Biochemist: The target is a CoA-binding domain-containing protein from Tremella mesenterica.

Target sequence: MSTQSDMLNPAMKSFILAPRFAVIGRILSDPTRFDNKVLRFYLSHSLPVTPIKPQSSPQTPSQISEETIEGLSVLSDIAQLGDITNTAISVIIRPDVGVPMIKRLFTGENQPWGVWFQPGAENEELDKFVKENKLEDKVIYGGPCILRS

Starting minibinder: NRPMTKEEARRFLAEEGKKLFRELERRGRASEKRLEFAAHAYQLAMEQFLPLVEEAREEAARAAQ

Predicted complex (target, then binder):
């Protein structure tokens, strides 16, 4: 059984080739937060990137103006992103939020280019889903980090 | 199958990096900023991959005792 720890992940090479990116995170305007750092990683390389801040509860505060970081509009749902097949998605959010979102995305007709779960954003449900659906070539999880931390 | 040595892993990563850059050229994505991104992301992956190779070799050595 091959694991992420034993081999170079081919999904990483594919992810890097994507023409555009998205970042799923909670606090995108705070430069000390990891989701902001990943967003700025893409921006520092002048890559097209869309920040996605999922609603964490039905009572979410109504203030959203700070989510226009460097002029980028913030989406509340990955389904609002129009060109998913050309989008590689960085996931930096609790597994109980991020994993269901990605599972729903993969059950649709349009598959994302690739998905990279940062350490702490993954769980056993994700591992089972990836293995059962043979998504190892699209989904990076189990340790690799796009930013060293 | 045995785990790669550290030197085999470095050689493997260097060859895969060359393939990545050639693929960016084929897809018309070889702008300076795009190449900088690919190099930076791949360097970070290399930094994470090599310790995992060392861990796998240590585990194999312990299992052989």
């Amino acid at each position: 059984m091959s694991t992420q720890s034993d081999m170079l992940n081919p999904a990483m090479k594919s992810f890097i080739l994507a023409p555009r990116f998205a970042v799923i995170g909670r606090i995108l305007s705070d430069p000390t937060r990891f989701d902001n750092k990943v967003l700025r990683f893409y921006l520092s390389h002048s890559l097209p990137v869309t920040p996605i801040k999922p609603q964490s509860s039905p009572q979410t505060p109504s203030q959203i103006s700070e989510e226009t970081i460097e002029g980028l509009s913030v989406l509340s749902d990955i389904a609002q992103l129009g060109d998913i097949t050309n989008t590689a998605i960085s996931v930096i959010i609790r597994p109980d939020v991020g994993v269901p979102m990605i599972k729903r995305l993969f059950t649709g007709e349009n598959q994302p280019w690739g998905v990279w779960f940062q350490p702490g954003a993954e769980n056993e449900e994700l591992d089972k889903f990836v293995k059962e659906n043979k998504l190892e070539d699209k989904v990076i999880y189990g340790g690799p980090c796009i930013l060293r931390s | 199958n045995r785990p790669m040595t550290k030197e085999e892993a470095r050689r493997f990563l260097a060859e895969e990096g060359k393939k990545l850059f050639r693929e960016l050229e084929r897809r018309g994505r070889a702008s300076e900023k795009r190449l900088e991104f690919a190099a930076h992301a791949y360097q970070l992956a290399m930094e994470q991959f090599l310790p995992l190779v060392e861990e796998a070799r240590e585990e194999a050595a312990r299992a052989a005792q």

Structural biologist: The structures and effects we discuss are all predictions from a model, unverified by measurement.

Biochemist: What consequence does L20I/A38S/Q48P have for binding?

Structural biologist: Predicted binding weakens, and the model cannot place the binder reliably. In the parent sequence, Leu20 rests on target Ile16 and Leu17, Ala38 grazes Ile16, and Gln48 hydrogen-bonds to the target's Cys145 backbone. Proline cannot make that bond and may distort the second helix, though all three mutations could contribute.

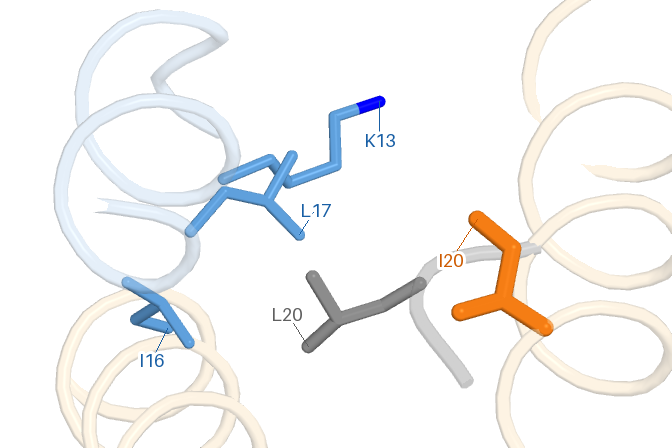
L20I overlaid on the parent pose near target Ile16 and Leu17, with the old side chain gray, the new one orange and target residues blue. Dashes in these pictures mark polar contacts in a single prediction; a bond that most other predictions lack is treated as absent in the text.

Biochemist: Would L20D/R29Q strengthen the grip?

Structural biologist: No, the computed grip weakens, with no dependable pose. Aspartate puts a charge where Leu20 covered the target's hydrophobic Ile16 and Leu17, which is probably costly. The design also replaces loop residue Arg29, which hydrogen-bonded to the target's Leu17 backbone.

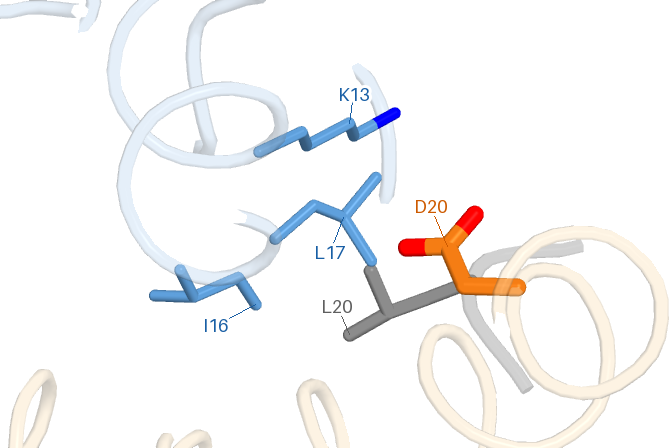
L20D beside target Lys13, Ile16 and Leu17.

Biochemist: If we make A14G/L52K, do we lose affinity?

Structural biologist: Yes, predicted affinity falls and the placement becomes uncertain. Neither original residue steadily touches the target, so contacts don't explain it. Glycine might loosen the first helix.

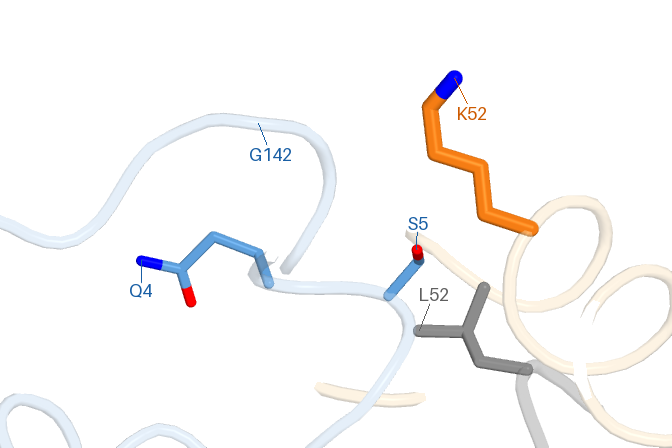
L52K overlaid on the parent pose near target Gln4 and Ser5.

Biochemist: Would you keep R27I/E36W or drop it?

Structural biologist: Drop it; modelled binding suffers, and no convincing complex emerges. Binder Arg27 lay against target Trp113, while Glu36 only brushed target His45. Short, branched isoleucine may not reach as arginine does, or the bulky new tryptophan may fit poorly.

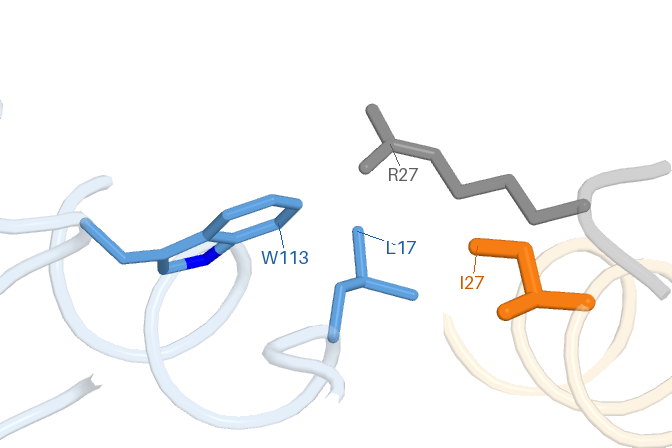
R27I overlaid on the parent pose near target Leu17 and Trp113.

Biochemist: What does E16L/Y42F/Q48V do to binding?

Structural biologist: Binding is predicted to weaken, leaving the pose unresolved. Leucine cannot keep Glu16's salt bridge to target Lys13, nor valine Gln48's hydrogen bond to target Cys145. Those losses look likelier causes than removing the hydroxyl from Tyr42, which scarcely meets the target.

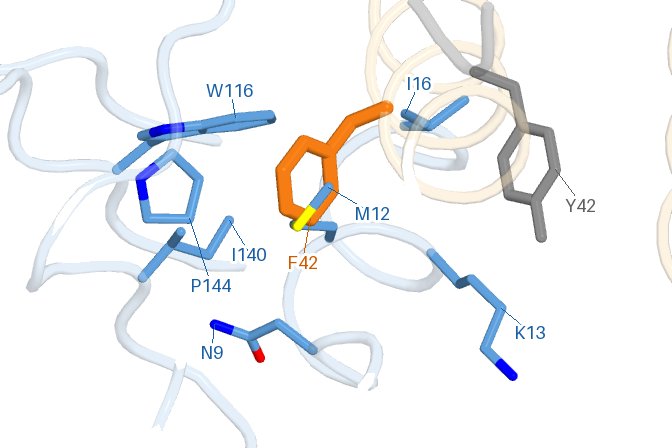
Y42F overlaid on the parent pose near target Met12, Lys13 and Ile16.

Biochemist: Would L20Y/R29S tighten the hold?

Structural biologist: No, the expected hold is looser, without a trustworthy pose. Tyrosine may be too large for Leu20's place against target Ile16 and Leu17, and serine is probably too short for Arg29's backbone bond. We can't separate the two.

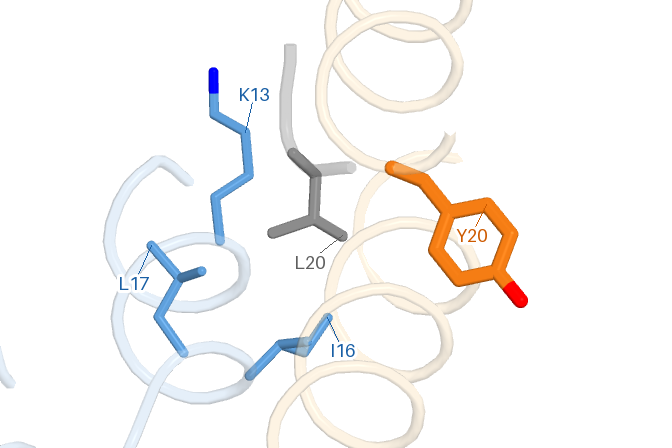
L20Y overlaid on the parent pose near target Ile16 and Leu17.

Biochemist: Does E23Y/F37M/L44M cost us affinity?

Structural biologist: Yes, computed affinity falls, and the binder finds no clear position. Its Phe37 sat among target Ile16, Phe21, Phe41, Tyr42, His45 and Leu47, a largely aromatic pocket that flexible methionine probably fills less well. Glu23 on target Leu17 and Leu44 on target Phe41 also change, so the blame may be shared.

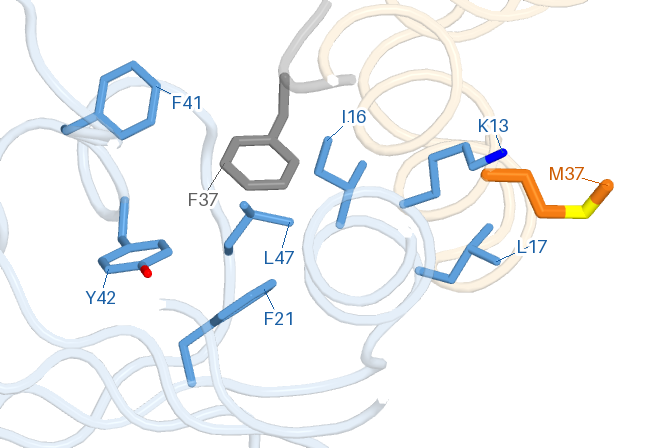
F37M overlaid on the parent pose near target Phe21, Phe41, Tyr42 and Leu47.

Biochemist: Do we keep or drop R10Y/Y42F/L52Q?

Structural biologist: Drop it; predicted binding suffers and the docking is doubtful. Binder Arg10 and Leu52 had no lasting target contact, and Tyr42 only skimmed target Leu8 and Ile16, so the contacts offer little explanation.

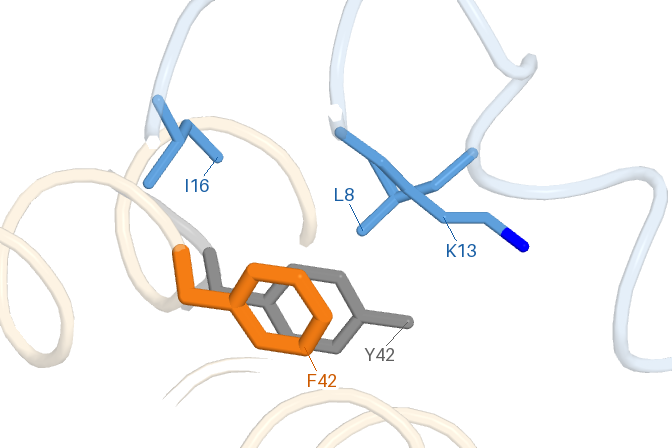
Y42F beside target Leu8, Lys13 and Ile16.

Biochemist: How does F37S/Y42F/A45W affect binding?

Structural biologist: Modelled binding becomes weaker, with no reliable arrangement. Small, polar serine would leave Phe37's pocket mostly empty. Ala45 hardly reached target Met12, but tryptophan could overfill that gap. Y42F again comes with other mutations, so its own effect is unknown.

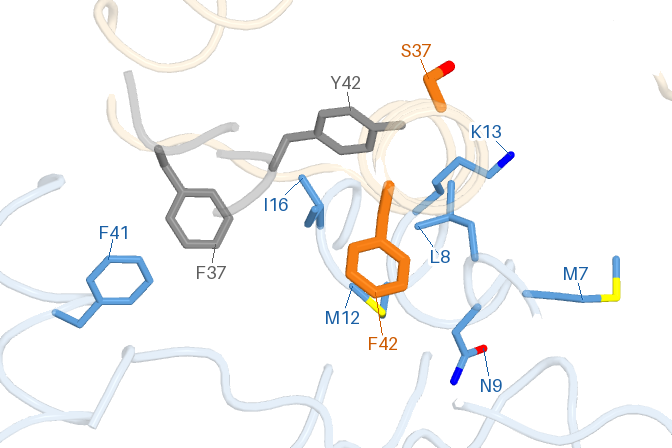
F37S and Y42F overlaid on the parent pose near target Leu8, Ile16 and Phe41.

Biochemist: Would L44P/Q48E strengthen the grip?

Structural biologist: No, it weakens the predicted grip, and the pose is unsettled. Proline replaces Leu44, which leaned on target Phe41, and probably kinks the second helix. Glutamate also lacks the amide hydrogens that Gln48 could donate to the target's Cys145 backbone.

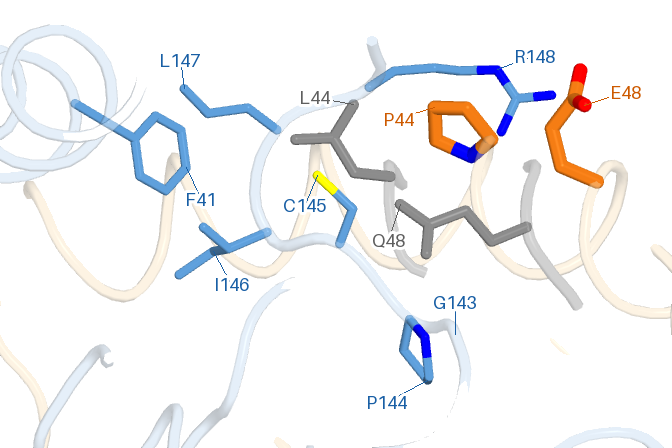
L44P and Q48E overlaid on the parent pose near target Phe41, Cys145 and Arg148.

Biochemist: If we make E7A/A45I/A56Q, do we lose affinity?

Structural biologist: No, we gain a great deal of predicted affinity, and this becomes the parent sequence. Where Ala45 just grazed target Met12, Ile45 packs against Leu8, Met12 and Lys13. Gln56 newly reaches target Met7, while position 7 of the binder stays out of contact.

Elsewhere, binder His40 and Leu44 engage target Ile146, although some contacts go, including Arg27's packing on target Trp113. Filling the hydrophobic gap at position 45 plausibly helps, but no mutation is isolated.

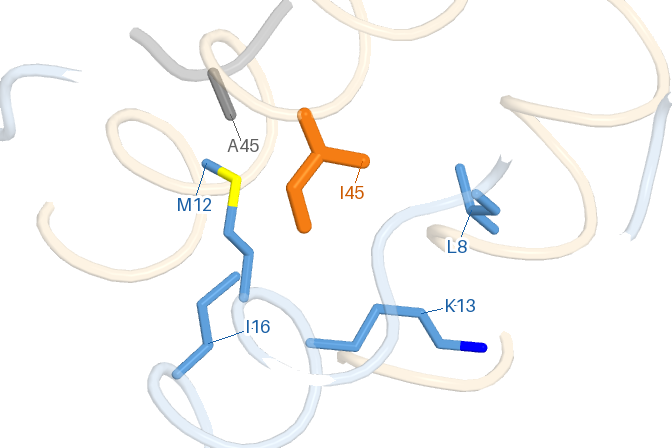
A45I beside target Leu8, Met12, Lys13 and Ile16.

Biochemist: Would you keep R29L/Y42W/Q56A?

Structural biologist: Drop it; computed binding suffers. Leu29 gives up arginine's backbone bond to target Leu17 and its packing on Pro19. Ala56 touches target Gln4 instead of Met7. Trp42 picks up target Leu8 and Lys13, but binder His40 and Leu44 lose Ile146, so the larger ring may shift the helix.

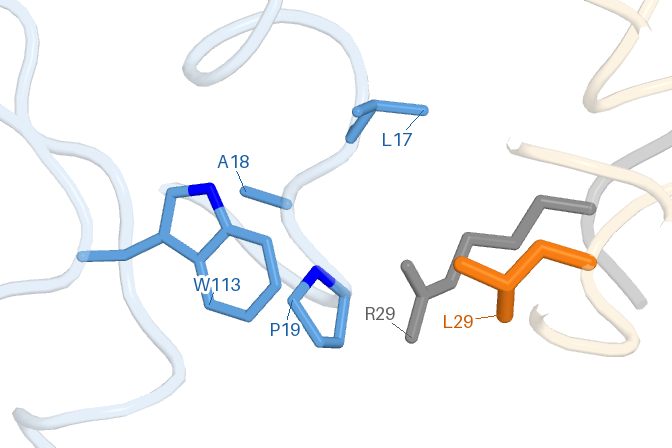
R29L beside target Leu17, Ala18 and Pro19.

Biochemist: What consequence does R27L/F37L have?

Structural biologist: Predicted binding becomes much weaker, with no credible pose. Arg27 now only brushes target Trp113, whereas Phe37 still fills the pocket around target Phe21, Phe41 and Tyr42. Losing that ring seems the likelier cause, suggesting that hydrophobicity alone is insufficient there.

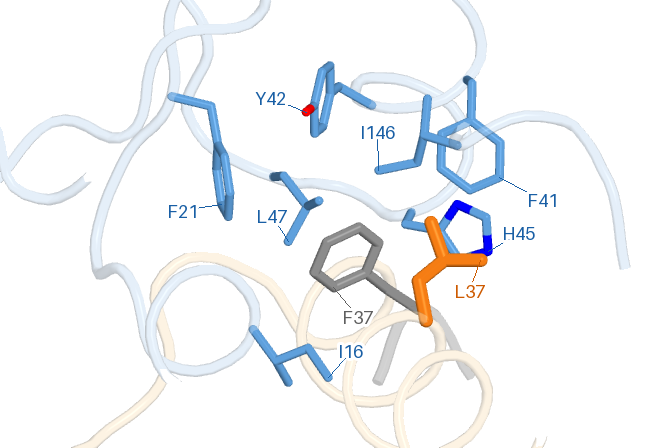
F37L overlaid on the parent pose near target Phe21, Phe41, Tyr42 and His45.

Biochemist: Would M4F/R27Y improve the hold?

Structural biologist: No, the modelled hold is far weaker. Phe4 rests on target Gln4 as methionine did, Tyr27 loses a faint touch on target Trp113, and binder Arg34 even regains a backbone bond to target Leu17. These small changes don't account for so large a drop.

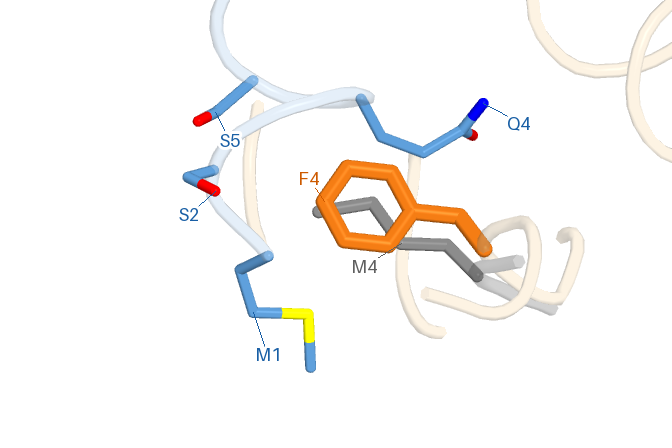
M4F beside target Met1, Ser2, Gln4 and Ser5.

Biochemist: Does R29L/L52K cost us affinity?

Structural biologist: No, predicted affinity rises, and this is the new parent sequence. Leu29 again forfeits the backbone bond and only skims target Leu17, but binder Arg27 now packs there. Leu52 has lain against target Met7 since E7A/A45I/A56Q, and lysine's long carbon chain keeps that contact while offering a charged tip to water.

Both mutations appeared in designs that fared worse, so their partners or background evidently matter. Arg29's bond, at least, looks dispensable.

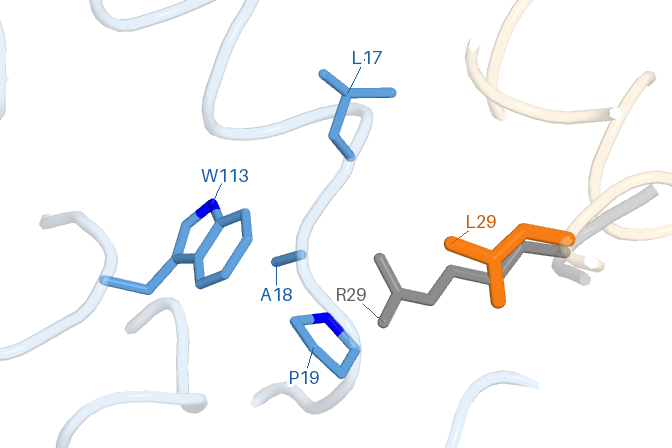
R29L beside target Leu17, Pro19 and Trp113.

Biochemist: Do we keep or drop E16I/R27M/H40V?

Structural biologist: Drop it; expected binding suffers badly, and the model cannot settle on a pose. The design removes Glu16's salt bridge to target Lys13, replaces Arg27 on target Leu17, and removes His40, which touched target Phe41 and hydrogen-bonded to the Ile146 backbone. Hydrophobic replacements cannot supply those polar links, which may explain the loss.

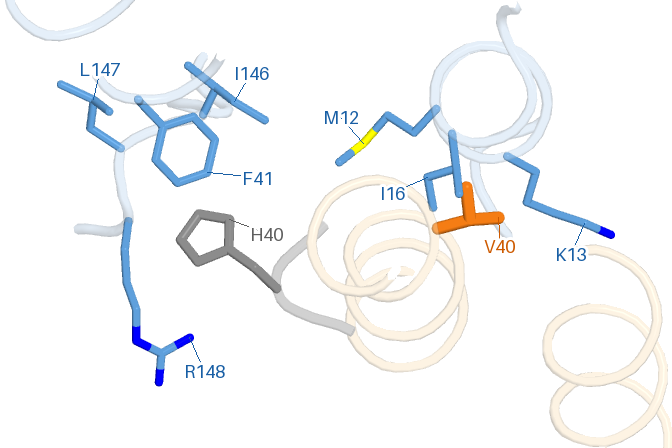
H40V overlaid on the parent pose near target Phe41, Ile146 and Arg148.

Biochemist: What does E15R/A41L do to binding?

Structural biologist: Predicted binding becomes stronger, so both mutations carry forward. Ala41 touched only target Ile16, while Leu41 also reaches Trp116 and Ile146. Binder Leu24 gains target Ile16, and Lys52 hydrogen-bonds to the Met7 backbone. Position 15 makes no steady contact before or after, so filling the hydrophobic space is the likelier explanation, though Arg15 could act indirectly.

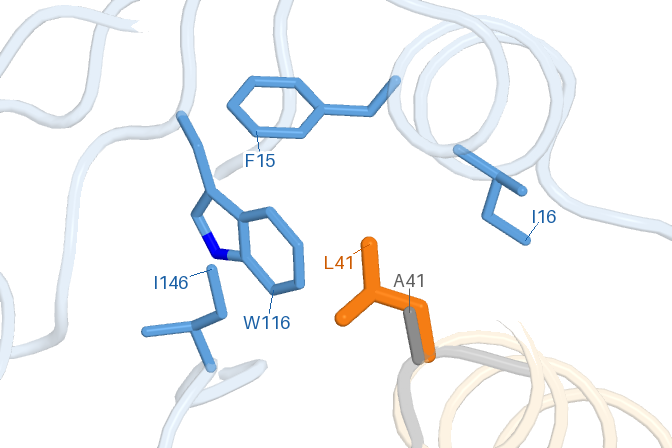
A41L beside target Phe15, Ile16, Trp116 and Ile146.

Biochemist: Which design is best overall?

Structural biologist: That one, carrying E7A/E15R/R29L/A41L/A45I/L52K/A56Q. It has a confidently modelled interface and is predicted to bind far better than the start.

Final sequence: NRPMTKAEARRFLAREGKKLFRELERRGLASEKRLEFAAHLYQLIMEQFLPKVEEQREEAARAAQ

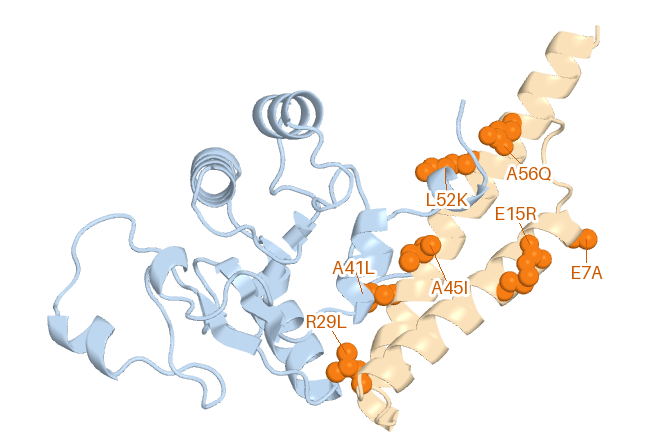
The whole final complex, with the target pale blue, the binder pale orange and side chains that differ from the start as orange spheres.

Biochemist: What does this target want from a binder?

Structural biologist: The predictions favor a hydrophobic face spanning both helices. Keep aromatic Phe37 in the pocket of target Phe21, Phe41, Tyr42, His45 and Leu47. Use medium-sized aliphatic side chains at binder positions 41, 44 and 45 to cover target Met12, Ile16, Trp116 and Ile146. Binder Leu20 and Leu24 cover target Ile16 and Leu17, while Phe12 and Phe49 meet target Leu8.

Around that face, the predictions favor polar side chains with reach: binder Glu16 pairing with target Lys13, Arg34 and His40 bonding to the target backbone, Gln48 now bonding to target Asn9, and Lys52 and Gln56 lying against target Met7.

They disfavor proline or glycine within the helices, smaller residues at binder position 37, charge or bulk at 20, and hydrophobic replacements for Glu16, Arg27 or His40. Since the mutations always came in groups, each positional preference remains an inference.